# Designing a minibinder against Echinococcus elongation factor 1

The target is eukaryotic translation elongation factor 1 from the tapeworm Echinococcus, possibly just one domain of it.

Target sequence: MVSADLETLNILSLENPSLRATNDYEKALTYQYLEWKQKFVGFSGNKANQKSQLTALSEDLMSRVFLTGNSLKGIDIVIARCIEDHLFGMSFDEKEKLCGALRWYTLVQKLYPSLMFVPFQRTKIY

The starting binder is a 73-residue helical protein: SSLSDEEIKEIQKELIEIFKKFKNLKEFQEYVKKNKKKLAKYRLSFGQLLYAFAAFKYEGEEEAKKLIKSKLS

Predicted structure:
Amino acid sequence: MVSADLETLNILSLENPSLRATNDYEKALTYQYLEWKQKFVGFSGNKANQKSQLTALSEDLMSRVFLTGNSLKGIDIVIARCIEDHLFGMSFDEKEKLCGALRWYTLVQKLYPSLMFVPFQRTKIY
Amino acid sequence: SSLSDEEIKEIQKELIEIFKKFKNLKEFQEYVKKNKKKLAKYRLSFGQLLYAFAAFKYEGEEEAKKLIKSKLS
């Protein structure tokens, strides 16, 4: 049975072939973040577990530009869309703890502007 | 050198049993790094092993077996 997310990735790749995972390592990471998404969505209503999952995601992104490496792939868009509402609803202090994820999300959103704009700027305290 | 169907089935069986022992890709990746010599007999690259494991976790045993066979054929 093909998951809805695998079908979404296929559609994105047909629209823009550069979004297709190109090697076995990128494909493995794609599956890893699809599994991550399943867990994140499964923790709906459990804020602590969802924050823990976002922290793990942010830590991964401290060492990589995109989820699979140096190029934007469909999985970046799928994960970004999965979490955009959660990121938008966060306070600045919460976002600061997720700086890897916020830097990544901002970049993905600029490259795929149908994603929600999520403010993350250091606001002066007046 | 080509592998017989019987040899491929044995590799599939052994790899699936190994995959069951790991919670996630990060743990399996560390295991592969530390056990390269032991795993060499399965004739899959580092990337191929990770891909098969990730397919096992996300799609299940049958899809992982199909992928292993396709990489060994």

The site is helical, mixing the target's aromatic Y25 and Y31 and small A28 with polar D24, K27, Q32 and E35. Initially, the binder's helix 2 meets target A28, Q32 and D60, helix 3 covers both tyrosines, and helix 4 reaches D24. All structures and binding outcomes here come from prediction, not experiment.

Each trial modifies the working design, meaning the best so far. Swaps are always in the binder, and target residues are marked as such.

## Trial 1: S2->N and L25->V

With S2->N and L25->V, the design ranks far worse. Loop position 2 makes no steady contact either way. On helix 2, the shorter valine keeps target Q32 but loses A28, while binder A55 loses target Y31. Reduced packing may be responsible in this background, though neither swap is isolated.

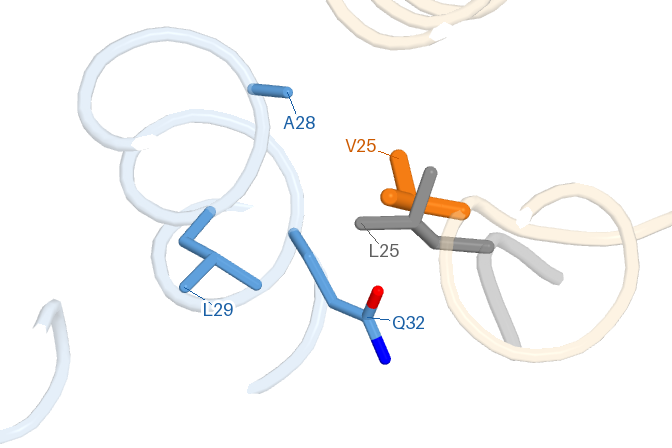
L25->V beside target A28, L29 and Q32, with the old side chain gray, the new one orange and target residues blue. The close-ups each come from a single predicted structure, whose polar contacts are dashed; the text goes by what most predictions agree on, which may be fewer bonds.

## Trial 2: N24->T and A55->I

The modelled interface improves with N24->T and A55->I. The loop threonine grazes target E35, and on helix 3 the isoleucine offers target Y31 more hydrophobic surface than alanine did. Binder L25 trades target A28 for Y31 and E35, including a backbone hydrogen bond to E35. That rearrangement may explain the gain. Both swaps enter the working design.

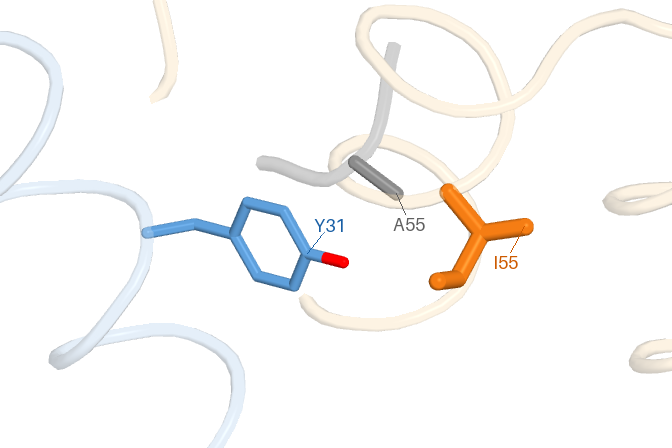
A55->I beside target Y31.

## Trial 3: Q29->I and Y58->R

Q29->I and Y58->R bring a large predicted loss. Y58, on helix 3, had packed against target V2, Y31 and E35 and hydrogen-bonded to E35. The binder now sits differently, with R58 on target Y25. Position 29 on helix 2, previously skimming target Y25 and Q32, meets Y31. Losing the tyrosine plausibly unseats the original arrangement.

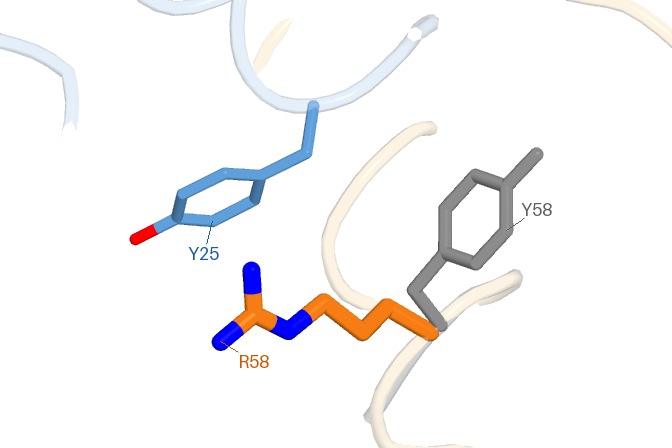
Y58->R near target Y25, with the old binder laid onto the new pose.

## Trial 4: I16->V, L25->V and K71->N

Together, I16->V, L25->V and K71->N rank better. Position 16 on helix 1 stays off the interface. V25 drops target Y31 but keeps Q32, E35 and the backbone hydrogen bond, while binder T24 and K26 settle onto target E35 and Q32, respectively. The salt bridges from binder K71, K26 and K57 to target D24, D60 and E35 disappear, so they seem dispensable.

L25->V was also part of the loss in trial 1. Perhaps valine fits once this segment leans on target E35, but the accompanying swaps differ too. All three are carried forward.

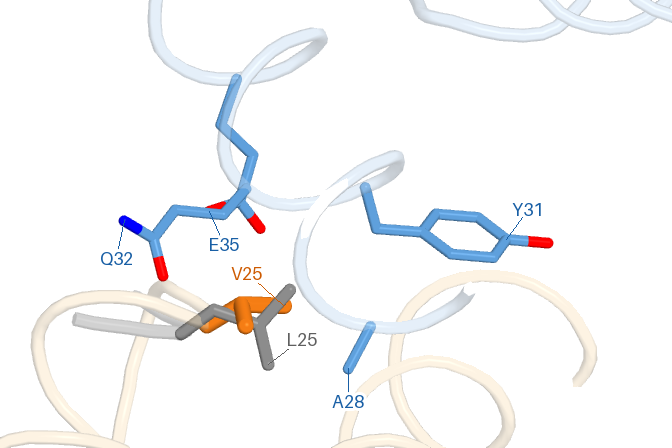
L25->V among target A28, Y31, Q32 and E35.

## Trial 5: K36->E, F46->I and F56->W

The ranking is essentially unchanged by K36->E, F46->I and F56->W. Positions 36 (helix 2) and 56 (helix 3) have no steady target contact before or after. Isoleucine at 46, on helix 3, only brushes target Y25, where phenylalanine packed, suggesting this ring contact is optional. The working design stays as it is.

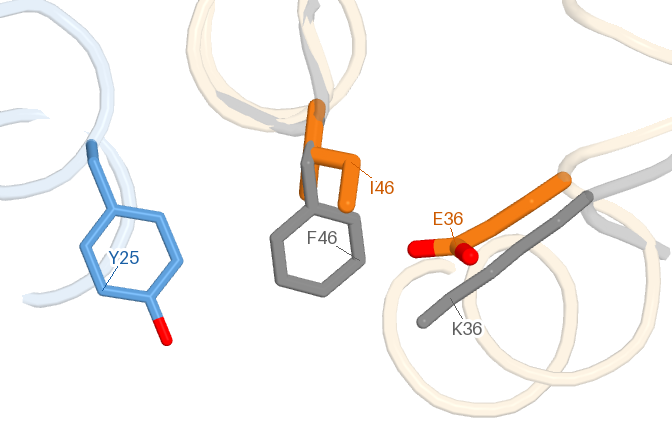
F46->I and K36->E, shown with target Y25.

## Trial 6: L50->A, Y51->N and K57->H

The calculation strongly disfavors L50->A, Y51->N and K57->H, all on helix 3. No reliable pose emerges. L50 had covered target Y25 and A28, Y51 had lain against target D24 and K27, and K57 hardly reached target E35. Shrinking two neighboring packing residues is the likelier cause.

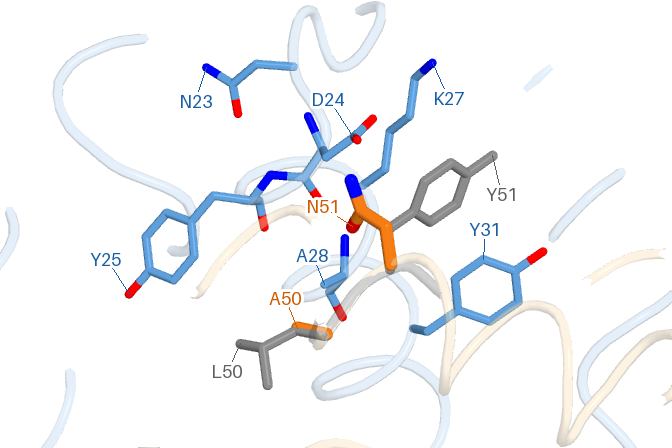
Y51->N and L50->A laid onto the earlier pose, near target D24, Y25, K27 and A28.

## Trial 7: T24->S and V25->T

Predicted binding is weaker with T24->S and V25->T. Serine lacks threonine's methyl group and largely lets go of target E35. T25 retains valine's contacts and adds a hydrogen bond to target E35, which also regains a salt bridge from binder K57. The added polar contacts apparently do not repay the lost nonpolar surface.

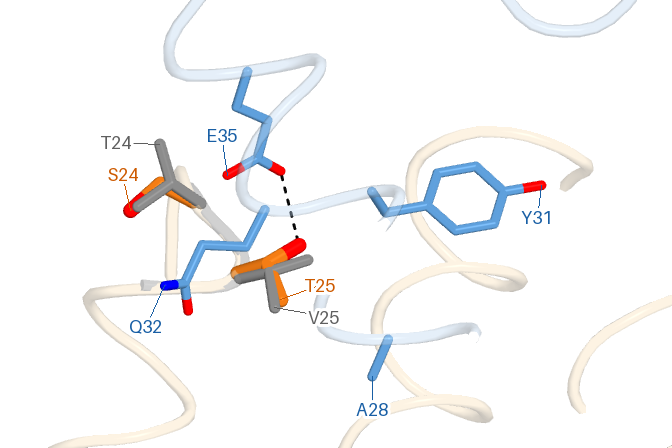
V25->T and T24->S near target Q32 and E35.

## Trial 8: G47->H and E59->D

The modelled interface deteriorates sharply with G47->H and E59->D, both on helix 3. Histidine packs against target D24 and Y25, which glycine only skimmed, but binder F46 and L50 both lose target Y25. Position 59 remains at the fringe of target Y31. The new bulk probably wedges the helix away.

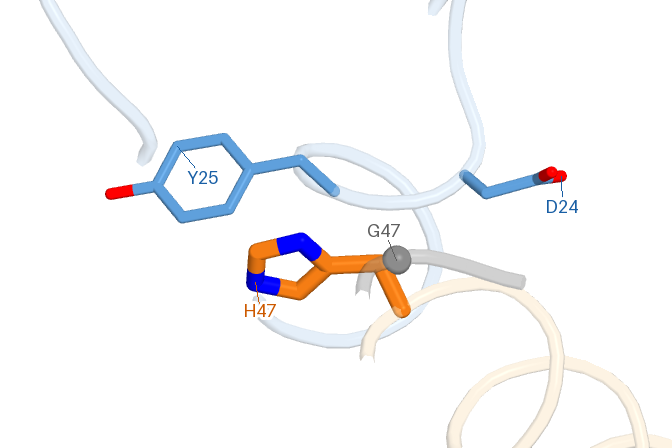
G47->H beside target D24 and Y25.

## Trial 9: F46->L and Y58->E

F46->L with Y58->E ranks far worse. L46 scarcely reaches target Y25, much like the isoleucine tolerated in trial 5, which points toward position 58. Glutamate there keeps target Y31 but loses V2 and E35, whose negative charge may repel it. Binder T24 also slips off target E35.

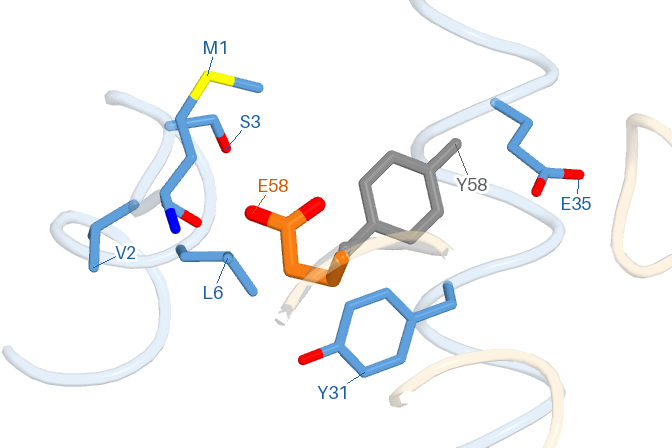
Y58->E near target V2, Y31 and E35.

## Trial 10: V25->K, L50->Y and E59->Q

A large predicted loss follows V25->K, L50->Y and E59->Q. The binder has no dependable placement, so new contacts cannot be read. Tyrosine may be too bulky for leucine's spot against target Y25 and A28, and lysine may fit poorly where valine met target Q32 and E35. E59 had been peripheral.

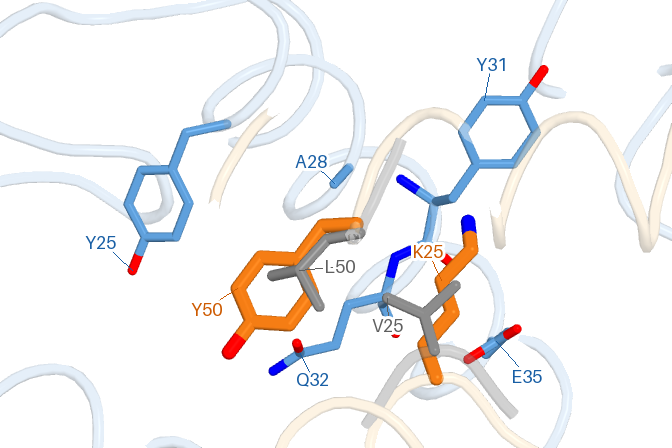
V25->K and L50->Y laid onto the earlier pose, near target Y25, A28, Q32 and E35.

## Trial 11: T24->N, V25->A and A54->V

T24->N, V25->A and A54->V are disfavored by the calculation. N24 only grazes target E35, and A25 keeps target Q32 and the backbone hydrogen bond but stops packing on E35. On helix 3, V54 contacts target Y31 as alanine did. Binder K26 and K57 recover their salt bridges, yet thinner packing around target E35 seems to matter more.

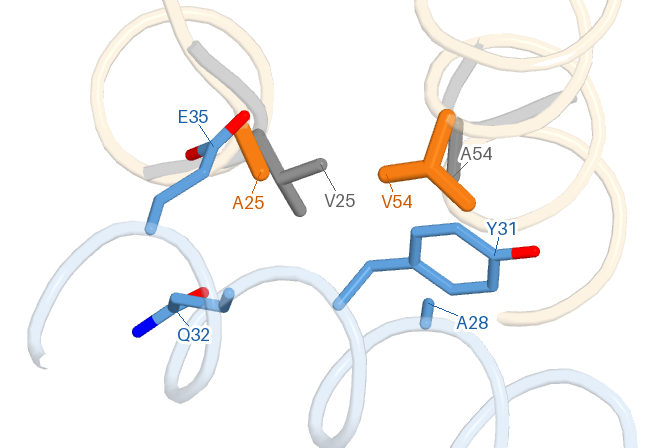
V25->A and A54->V near target Y31, Q32 and E35.

## Trial 12: Y51->H, Y58->I and N71->D

Predicted binding is much weaker after Y51->H, Y58->I and N71->D. No trustworthy pose remains. Both helix 3 tyrosines become smaller residues, probably covering less of the target, and isoleucine cannot hydrogen-bond to target E35. D71, on helix 4, also puts a negative charge near target D24.

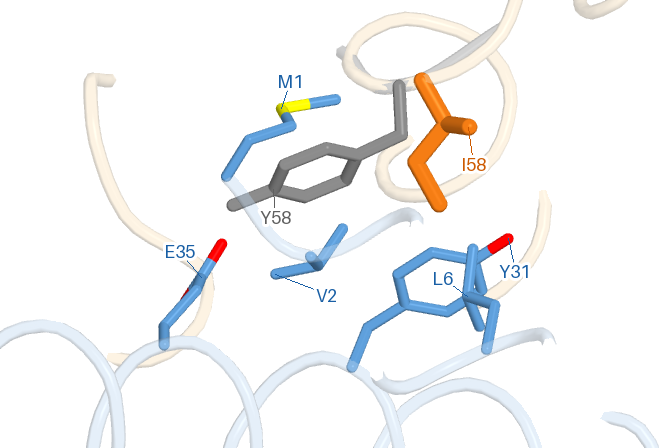
Y58->I laid onto the earlier pose, near target V2, Y31 and E35.

## Trial 13: F46->I, Y51->N and A54->L

The combination of F46->I, Y51->N and A54->L ranks far worse, and its placement is uncertain. F46->I was tolerated earlier, so suspicion falls on the others. Asparagine removes the ring lying against target D24 and K27, while leucine may crowd target Y31.

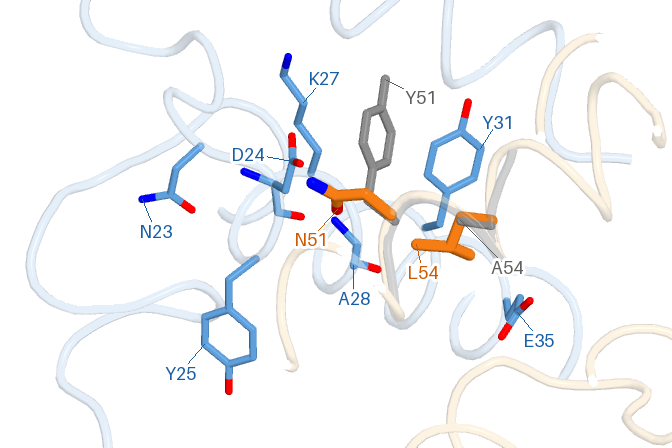
Y51->N and A54->L laid onto the earlier pose, near target D24, K27 and Y31.

## Trial 14: Y51->D and Y58->V

Y51->D and Y58->V produce a large predicted loss. The binder relocates: D51 packs against and hydrogen-bonds to target T106, and V58 meets target L107. With both rings gone and an acid where one faced target D24, the original site presumably no longer holds it.

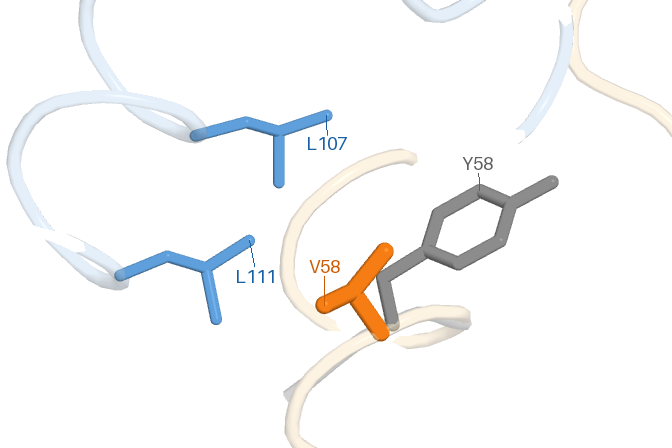
Y58->V near target L107 and L111, with the old binder laid onto the new pose.

## Trial 15: V25->I and Y51->F

The design ranks worse with V25->I and Y51->F. Both residues keep their contacts and add target Y31, but binder T24 loses target E35 and K26 loses target Q32. Isoleucine's extra bulk may displace those neighbors, or the missing tyrosine hydroxyl may matter. The contacts do not settle which.

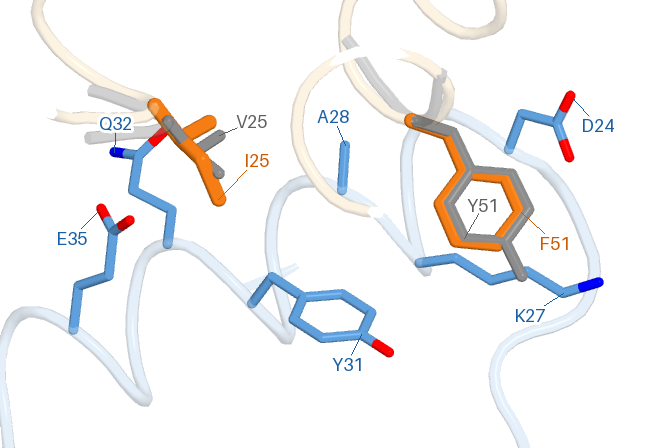
V25->I and Y51->F near target D24, K27, Y31, Q32 and E35.

## Trial 16: Y51->R and I55->R

Y51->R and I55->R are heavily disfavored, leaving no convincing pose. Arginine at 51 could in principle pair with target D24, but it also neighbors positive K27 and gives up the aromatic ring. I55 was by now only brushing target Y31, and a long, charged replacement may be hard to accommodate.

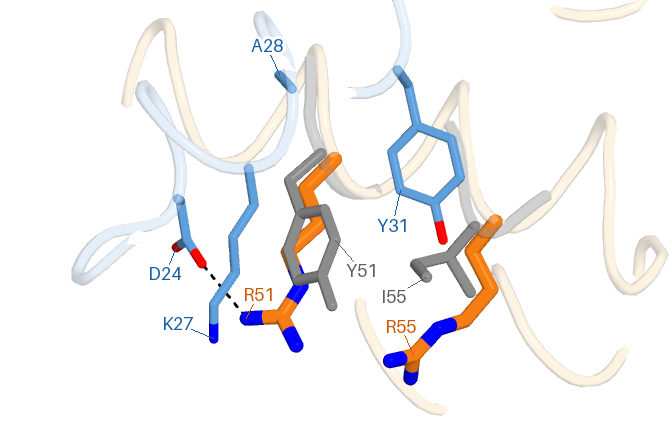
Y51->R and I55->R laid onto the earlier pose, near target D24, K27 and Y31.

## Trial 17: V25->A and L50->K

With V25->A and L50->K, the modelled interface deteriorates badly. The binder finds no settled position. V25->A kept a pose in trial 11, so lysine is the stronger suspect: it would bury a charge against target Y25 and A28.

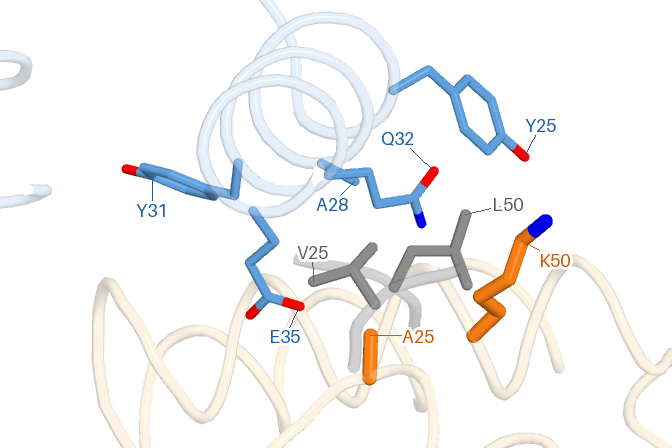
V25->A and L50->K laid onto the earlier pose, near target Y25, A28, Q32 and E35.

## What this target wants from a binder

The best design comes from trial 4 and carries I16->V, N24->T, L25->V, A55->I and K71->N. It ranks far better than the start, with a confidently predicted interface.

Final sequence: SSLSDEEIKEIQKELVEIFKKFKTVKEFQEYVKKNKKKLAKYRLSFGQLLYAFAIFKYEGEEEAKKLIKSNLS

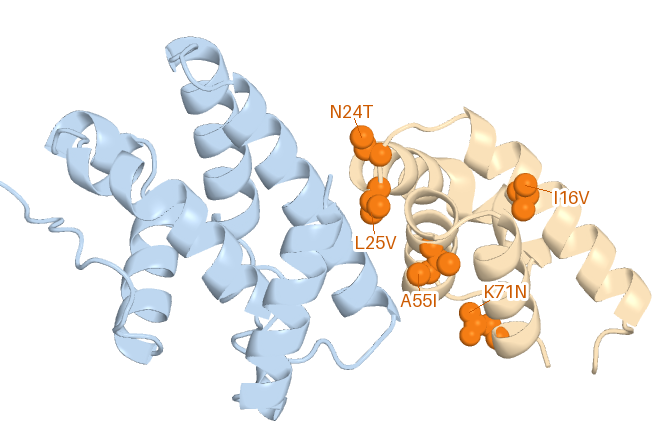
The final complex, with the target pale blue, the binder pale orange and side chains that differ from the start as orange spheres.

On helix 3, the predictions favor leucine at 50 against target Y25 and A28, tyrosine at 51 against target D24 and K27, and tyrosine at 58 spanning target V2, Y31 and E35. Every variant replacing one of these ranks lower, though always alongside other swaps. The mildest loss involves phenylalanine at 51. Small residues appear to suit 47 and 54, while 46 tolerates isoleucine.

At the start of helix 2, the predictions favor compact, branched T24 and V25 against target E35, with V25's backbone hydrogen-bonding to it and V25 and K26 packing on target Q32.

They disfavor charge at 50, 51 or 58, bulk at 47, and trimming 24 and 25. Extra salt bridges or hydrogen bonds do not appear to make up for lost packing.